Designing an antibody against the Pam3 gp18 domain protein

How can an antibody grip a surface where oily side chains sit among acidic ones? This site on a cyanophage baseplate Pam3 plug gp18 domain-containing protein from Bacillota mixes both across its strands and loops. A binder must cover the nonpolar parts without leaving buried polar groups short of partners.

Target sequence: MKNEYIPIDKELCPYEFSIQIGVELFRIEVLYNDVGDFFSVSLYREEEALVLGEKLVYGVPLFADMYTQAFPAPTIVPLDESGEENTVTYDNLGDSVFLVVDNQ

Starting antibody Fv: VH: QVQLVQSGAEVQKPGASVKVSCKASGYSIKDLHINWVRQATGQGLEWMGWMTVRLNMFGYAQKFQGRVTLTRNTSISTAYMELTSLRSEDTAVYYCATSILDLGSTDQYFDYWGQGTLVTVSS VL: DIQLTQSPSSLSASVGDSVTITCRASQGISNTLAWYQQRPGKVPEVLIYAASSLHSGVPSRFSGSGSGTDFTLTISSLQPEDVATYYCQKYSLYLSTFGQGTRLEIK

In silico complex, binder last:
Amino acid sequence: MKNEYIPIDKELCPYEFSIQIGVELFRIEVLYNDVGDFFSVSLYREEEALVLGEKLVYGVPLFADMYTQAFPAPTIVPLDESGEENTVTYDNLGDSVFLVVDNQ
Amino acid sequence: QVQLVQSGAEVQKPGASVKVSCKASGYSIKDLHINWVRQATGQGLEWMGWMTVRLNMFGYAQKFQGRVTLTRNTSISTAYMELTSLRSEDTAVYYCATSILDLGSTDQYFDYWGQGTLVTVSS
Amino acid sequence: DIQLTQSPSSLSASVGDSVTITCRASQGISNTLAWYQQRPGKVPEVLIYAASSLHSGVPSRFSGSGSGTDFTLTISSLQPEDVATYYCQKYSLYLSTFGQGTRLEIK
Repeated sequence: MKNEYIPIDKELCPYEFSIQIGVELFRIEVLYNDVGDFFSVSLYREEEALVLGEKLVYGVPLFADMYTQAFPAPTIVPLDESGEENTVTYDNLGDSVFLVVDNQ
Repeated sequence: QVQLVQSGAEVQKPGASVKVSCKASGYSIKDLHINWVRQATGQGLEWMGWMTVRLNMFGYAQKFQGRVTLTRNTSISTAYMELTSLRSEDTAVYYCATSILDLGSTDQYFDYWGQGTLVTVSS
Repeated sequence: DIQLTQSPSSLSASVGDSVTITCRASQGISNTLAWYQQRPGKVPEVLIYAASSLHSGVPSRFSGSGSGTDFTLTISSLQPEDVATYYCQKYSLYLSTFGQGTRLEIK
């Protein structure tokens, strides 16, 4: 079964959207730093900032420090499922590297 | 072929709310990327917001932030747009419009349109 | 914010003429631009996507060109049924915007 993705519109950064993760509704803000060539995300629940400025790092689950306590079960990981990439860059996000949703 | 059928015309007073439905057939609503667009009489098209139905992922045009709410009920293949605090300038035809979701593609133009729902706000 | 400006706002032409409608984006949008036709009393219908790709079933007298910020829709050999308002659209999953429209009439 193919994994689900959260698409990122890299040309639109900075921007935000709402999304259901697990049983809860969140708001995610997406930024791009063109000096360092990296993306970062911030996570909100209602008006509460839960995570500020977490860098998208290849193979590293987003929001990982919060999953066991107050955070939903599905994981979100920047990955190239072909295994040929090992970084997240402007050029490869949305092309070969995607935010893969793992619904355990 | 995707087919979108919207709820019927509505007449509302200023300050009220309206909820327009958009029922999809011919394709699973979970595979649709649904947008809402309005058009006042004799005016242009105005984009209001979007929903990627499968993920319950959505966003709003800045002009409508705080007044519009997009929801869906996948068990009856229906998406909804609710607009609150209505004013006379909200009188318009409201459309749902969609593309088949392809997360690896940028081709998210509006391939299929509902028939439109006239919402009249009269003071 | 991305803004699309169409030119002209309206035009009148004769059957058989060739007309060109332009759409200018306030910033680069690559080729993520569509053109729609809305006939009087009808819902909009897509003509062109990806700036230049003709949508299925659309007559070949319609064509699109451009990328980046400057785009054109050309209608060759105008027909009476081409009376409509034409809109350009920047599309994406997260943001869409329409030009203000160009009304075409046949004289």

The prefixes H: and L: mark the antibody's heavy and light chains, and unprefixed residues belong to the target. Numbering runs sequentially along each chain rather than by an antibody scheme. All structures and outcomes here are computed, not measured.

Step 1. What happens with H:L103→V in CDR-H3 and L:L95→G in CDR-L3? Prediction: The pair is predicted to diminish binding relative to the start. H:L103 originally rests against Y5 and P7, and L:L95 against L12, but the variant cannot be placed reliably. Both swaps remove nonpolar surface, so either could be responsible.

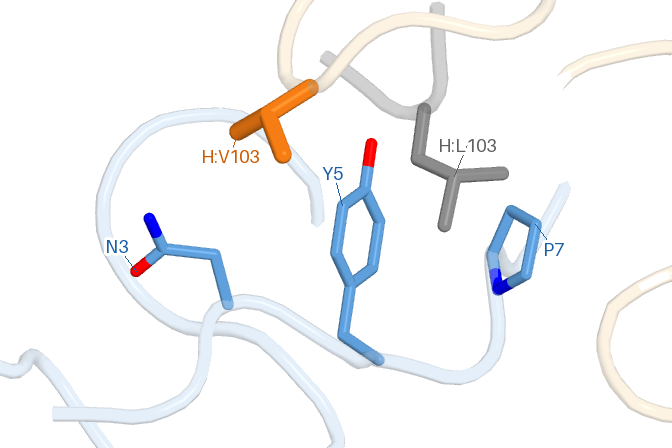
H:L103→V beside N3, Y5 and P7, with the old side chain gray, the new one orange and target residues blue. In every panel, a dashed line is a polar contact in that particular model; the text follows the consensus of the predictions, so the two can differ.

Step 2. How does H:F58→D in CDR-H2 fare? Prediction: Binding is expected to diminish. The phenylalanine pairs its backbone with that of S18 and lies against S18 and L25. Aspartate yields no trustworthy structure, though a charge plausibly makes a poor neighbor for oily L25.

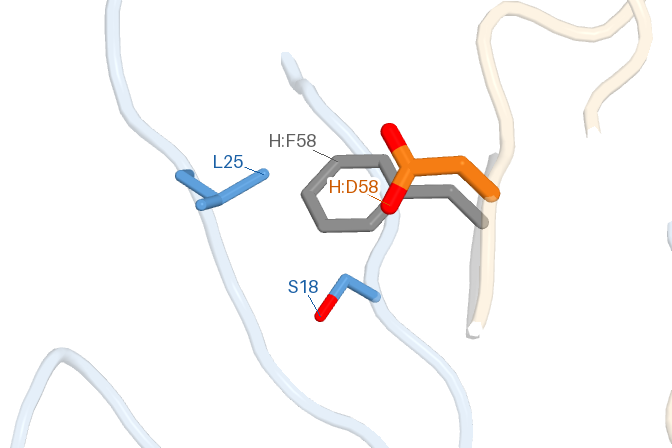
H:F58→D near target S18 and L25.

Step 3. What about H:F58→N? Prediction: This swap, too, is predicted to diminish binding. Its contacts with S18 and L25 are uncertain. Since asparagine is neutral, losing the ring seems a better explanation for both results than charge alone.

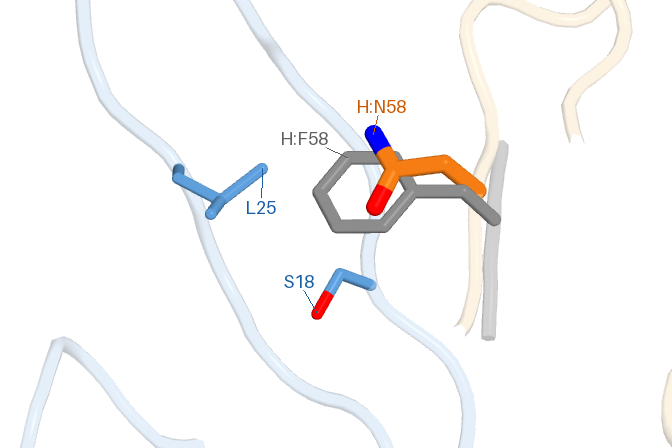
H:F58→N near target S18 and L25.

Step 4. What does L:Y94→E in CDR-L3 do? Prediction: It is predicted to boost binding greatly, and this design replaces the start as the current lead. Tyrosine hydrogen-bonds to the P7 backbone and touches P7, I8, D9, Y15 and F17. Glutamate touches only D9 and Y15 but gains a hydrogen bond to Y15. That bond may help, although the contacts hardly explain so large a gain for an acid beside D9.

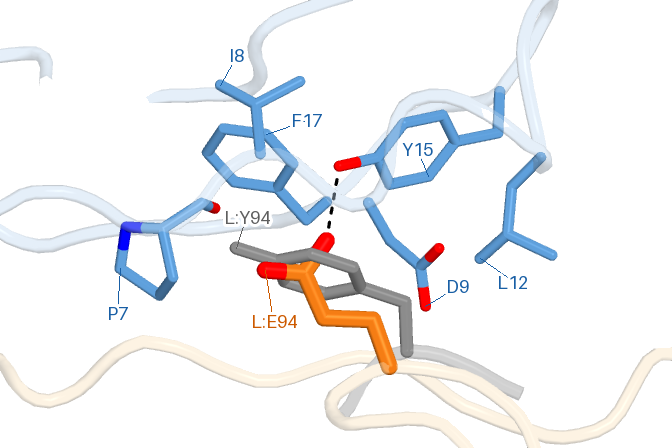
L:Y94→E among target P7, I8, D9, Y15 and F17.

Step 5. How does the design respond to H:F58→L? Prediction: Computed binding diminishes sharply against the current lead. No dependable arrangement emerges to show whether leucine reaches S18 and L25. It is oily like phenylalanine, which suggests that the ring's size or flatness also matters.

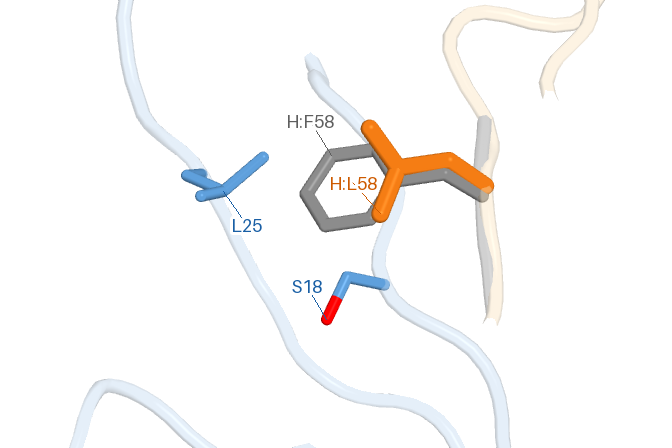
H:F58→L overlaid on the earlier design's pose, with target S18 and L25.

Step 6. What follows from H:N56→S in CDR-H2 together with H:L103→I? Prediction: Together they are predicted to diminish binding greatly. H:N56 holds Q20 through backbone pairing and a further hydrogen bond, while H:L103 covers Y5 and P7. The variant's placement is unclear, and serine's shorter reach cannot be separated from isoleucine's different branching as a cause.

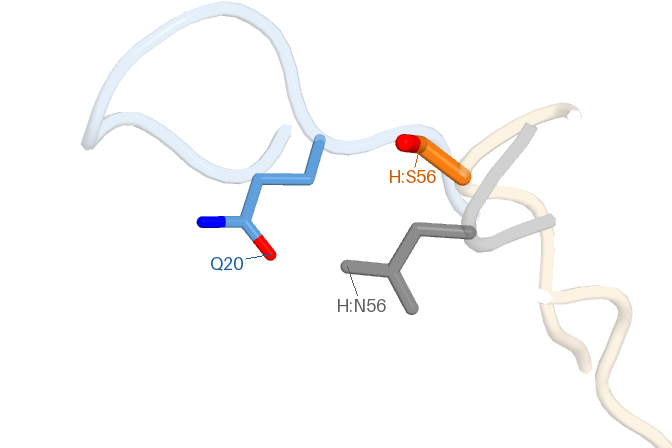
H:N56→S beside target Q20.

Step 7. What is the effect of H:L55→A in CDR-H2? Prediction: Modelled binding diminishes steeply. In the current lead this leucine leans on I6, whereas the alanine variant has no reliable position on the target. A methyl group is probably too short to preserve that nonpolar contact.

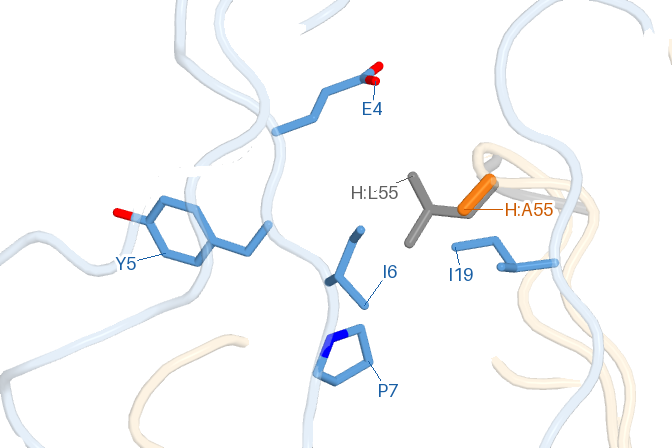
H:L55→A overlaid on the earlier design's pose, with target E4, I6 and I19.

Step 8. What comes of H:G104→R in CDR-H3 plus L:L95→F? Prediction: The pair is predicted to boost binding, and both swaps join the current lead. Glycine only grazes F98, while arginine lies against it and forms a salt bridge with E81. L:F95 keeps the leucine's contact with L12. The charge pairing, the larger nonpolar side chain or both could supply the gain.

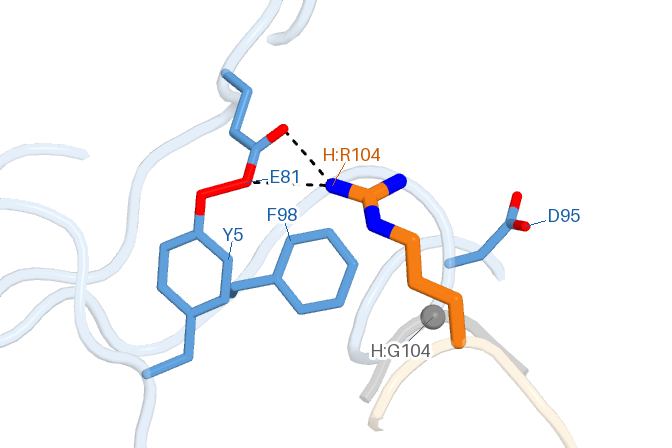
H:G104→R with target Y5, E81, D95 and F98.

Step 9. How does L:E94→H compare? Prediction: A boost in binding is expected, and histidine is carried forward. It keeps glutamate's contacts, including the Y15 hydrogen bond, and also reaches P7 and I8. Both it and L:L93 gain backbone hydrogen bonds to D9. Removing a negative charge beside D9 may let the loop settle more closely.

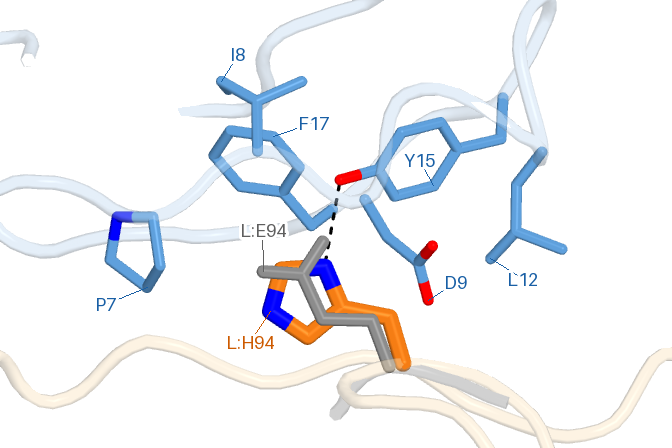
L:E94→H among target P7, I8, D9 and Y15.

Step 10. What if H:R104→Y accompanies L:H94→L? Prediction: Binding is predicted to diminish severely. Tyrosine lacks arginine's charge for the E81 salt bridge, and leucine's side chain cannot hydrogen-bond to Y15. Either loss could matter, but the modelled complex is too uncertain to reveal the new contacts.

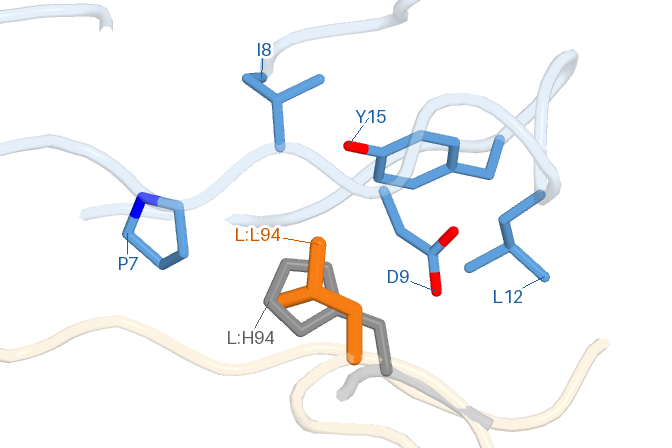
L:H94→L among target P7, I8, D9, L12 and Y15.

Step 11. Where does H:F58→S leave the design? Prediction: The swap diminishes computed binding. Serine retains the backbone pairing with S18 but gives up the packing against S18 and L25. The side chain therefore appears to contribute something that backbone pairing cannot replace.

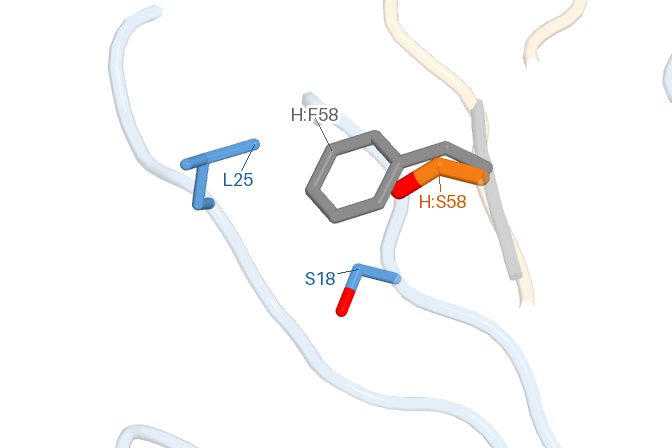
H:F58→S near target S18 and L25.

Step 12. What does L:H94→I bring? Prediction: It is expected to diminish binding greatly. Isoleucine touches P7, D9, L12 and Y15 but loses histidine's I8 contact and its hydrogen bonds to D9 and Y15. Hydrogen bonds from L:L93 to D9 and from H:N56 to Q20 also disappear. New contacts of H:W50 with P7 and H:R104 with Y5 apparently cannot compensate.

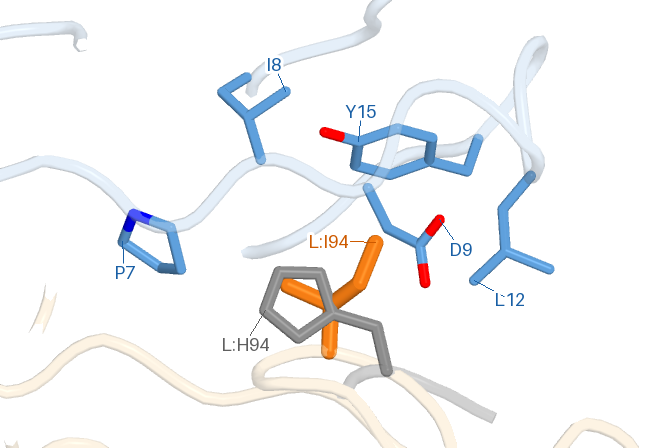
L:H94→I among target P7, I8, D9, L12 and Y15.

Step 13. How does H:L103→D turn out? Prediction: Modelled binding is essentially unchanged, and the current lead keeps leucine. Aspartate leaves P7 but stays against Y5 and adds a backbone hydrogen bond to it, while L:L93 gains packing against D9. These changes may roughly cancel.

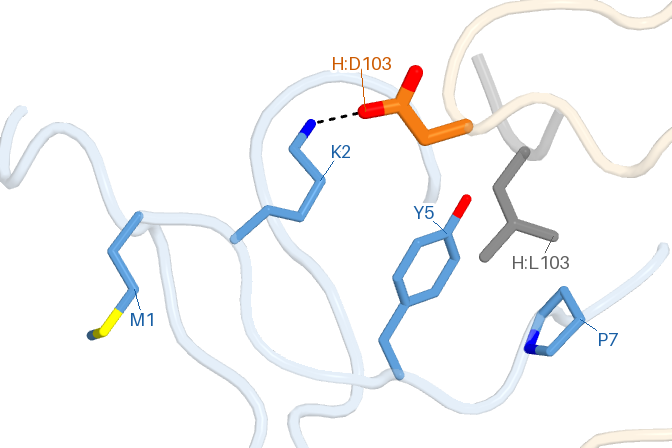
H:L103→D with target M1, K2, Y5 and P7.

Step 14. What results from L:H94→Y combined with L:F95→S? Prediction: Predicted binding diminishes by a wide margin. Tyrosine bonds to the P7 backbone and reaches F17, but lacks histidine's I8 contact and hydrogen bonds to D9 and Y15. Serine scarcely reaches L12, where phenylalanine rests. Elsewhere H:R104 gains contact with Y5, but the salt bridge from L:K90 to E11, a hydrogen bond from H:N56 to Q20 and the contact of H:M57 with P7 are lost. Neither swap can be blamed alone.

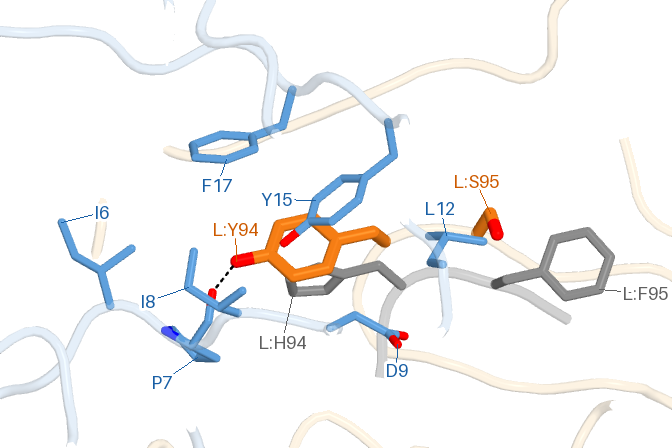
L:H94→Y and L:F95→S with target P7, D9, L12, Y15 and F17.

Step 15. What happens with H:N56→Y? Prediction: The swap is predicted to diminish binding. Tyrosine keeps the backbone pairing and packing with Q20 and extends to L25, but loses asparagine's additional hydrogen bond. H:L55 gains contact with E4, and L:H94 reaches F17 and bonds to the P7 backbone. The polar fit to Q20 may be worth more than these additions.

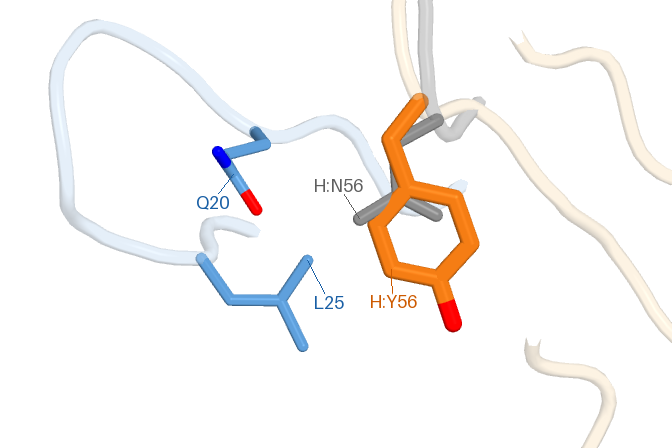
H:N56→Y beside target Q20 and L25.

The best design overall comes from step 9. It carries H:G104→R, L:Y94→H and L:L95→F, and is predicted to bind far better than the start.

Final sequence: VH: QVQLVQSGAEVQKPGASVKVSCKASGYSIKDLHINWVRQATGQGLEWMGWMTVRLNMFGYAQKFQGRVTLTRNTSISTAYMELTSLRSEDTAVYYCATSILDLRSTDQYFDYWGQGTLVTVSS VL: DIQLTQSPSSLSASVGDSVTITCRASQGISNTLAWYQQRPGKVPEVLIYAASSLHSGVPSRFSGSGSGTDFTLTISSLQPEDVATYYCQKYSLHFSTFGQGTRLEIK

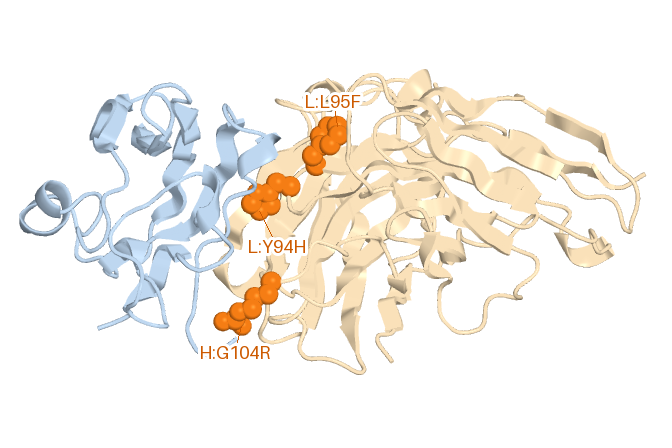
The whole final complex, with the target pale blue, the binder pale orange and side chains that differ from the start as orange spheres.

What does this target want from a binder? The predictions favor a CDR-H2 that pairs its backbone with S18 and Q20, with an aromatic ring at H:58 against L25, asparagine at H:56 bonding to Q20 and leucine at H:55 covering I6. H:W50 and H:M57 add nonpolar contact around F17, though neither is tested.

In CDR-L3, they favor a side chain at L:94 that hydrogen-bonds to Y15, with histidine the best tried. A positive charge at H:104 facing E81 and phenylalanine at L:95 over L12 are favored as a pair. H:R54 and L:K90 also meet the acids E4 and E11 in the model, while H:103 accepts leucine or aspartate.

The predictions argue against replacing the H:58 ring with a polar or aliphatic group, trimming H:55, putting tyrosine at H:56, or making L:94 purely oily. Extra packing seems a poor trade when it costs the hydrogen bonds to Y15, D9 or Q20.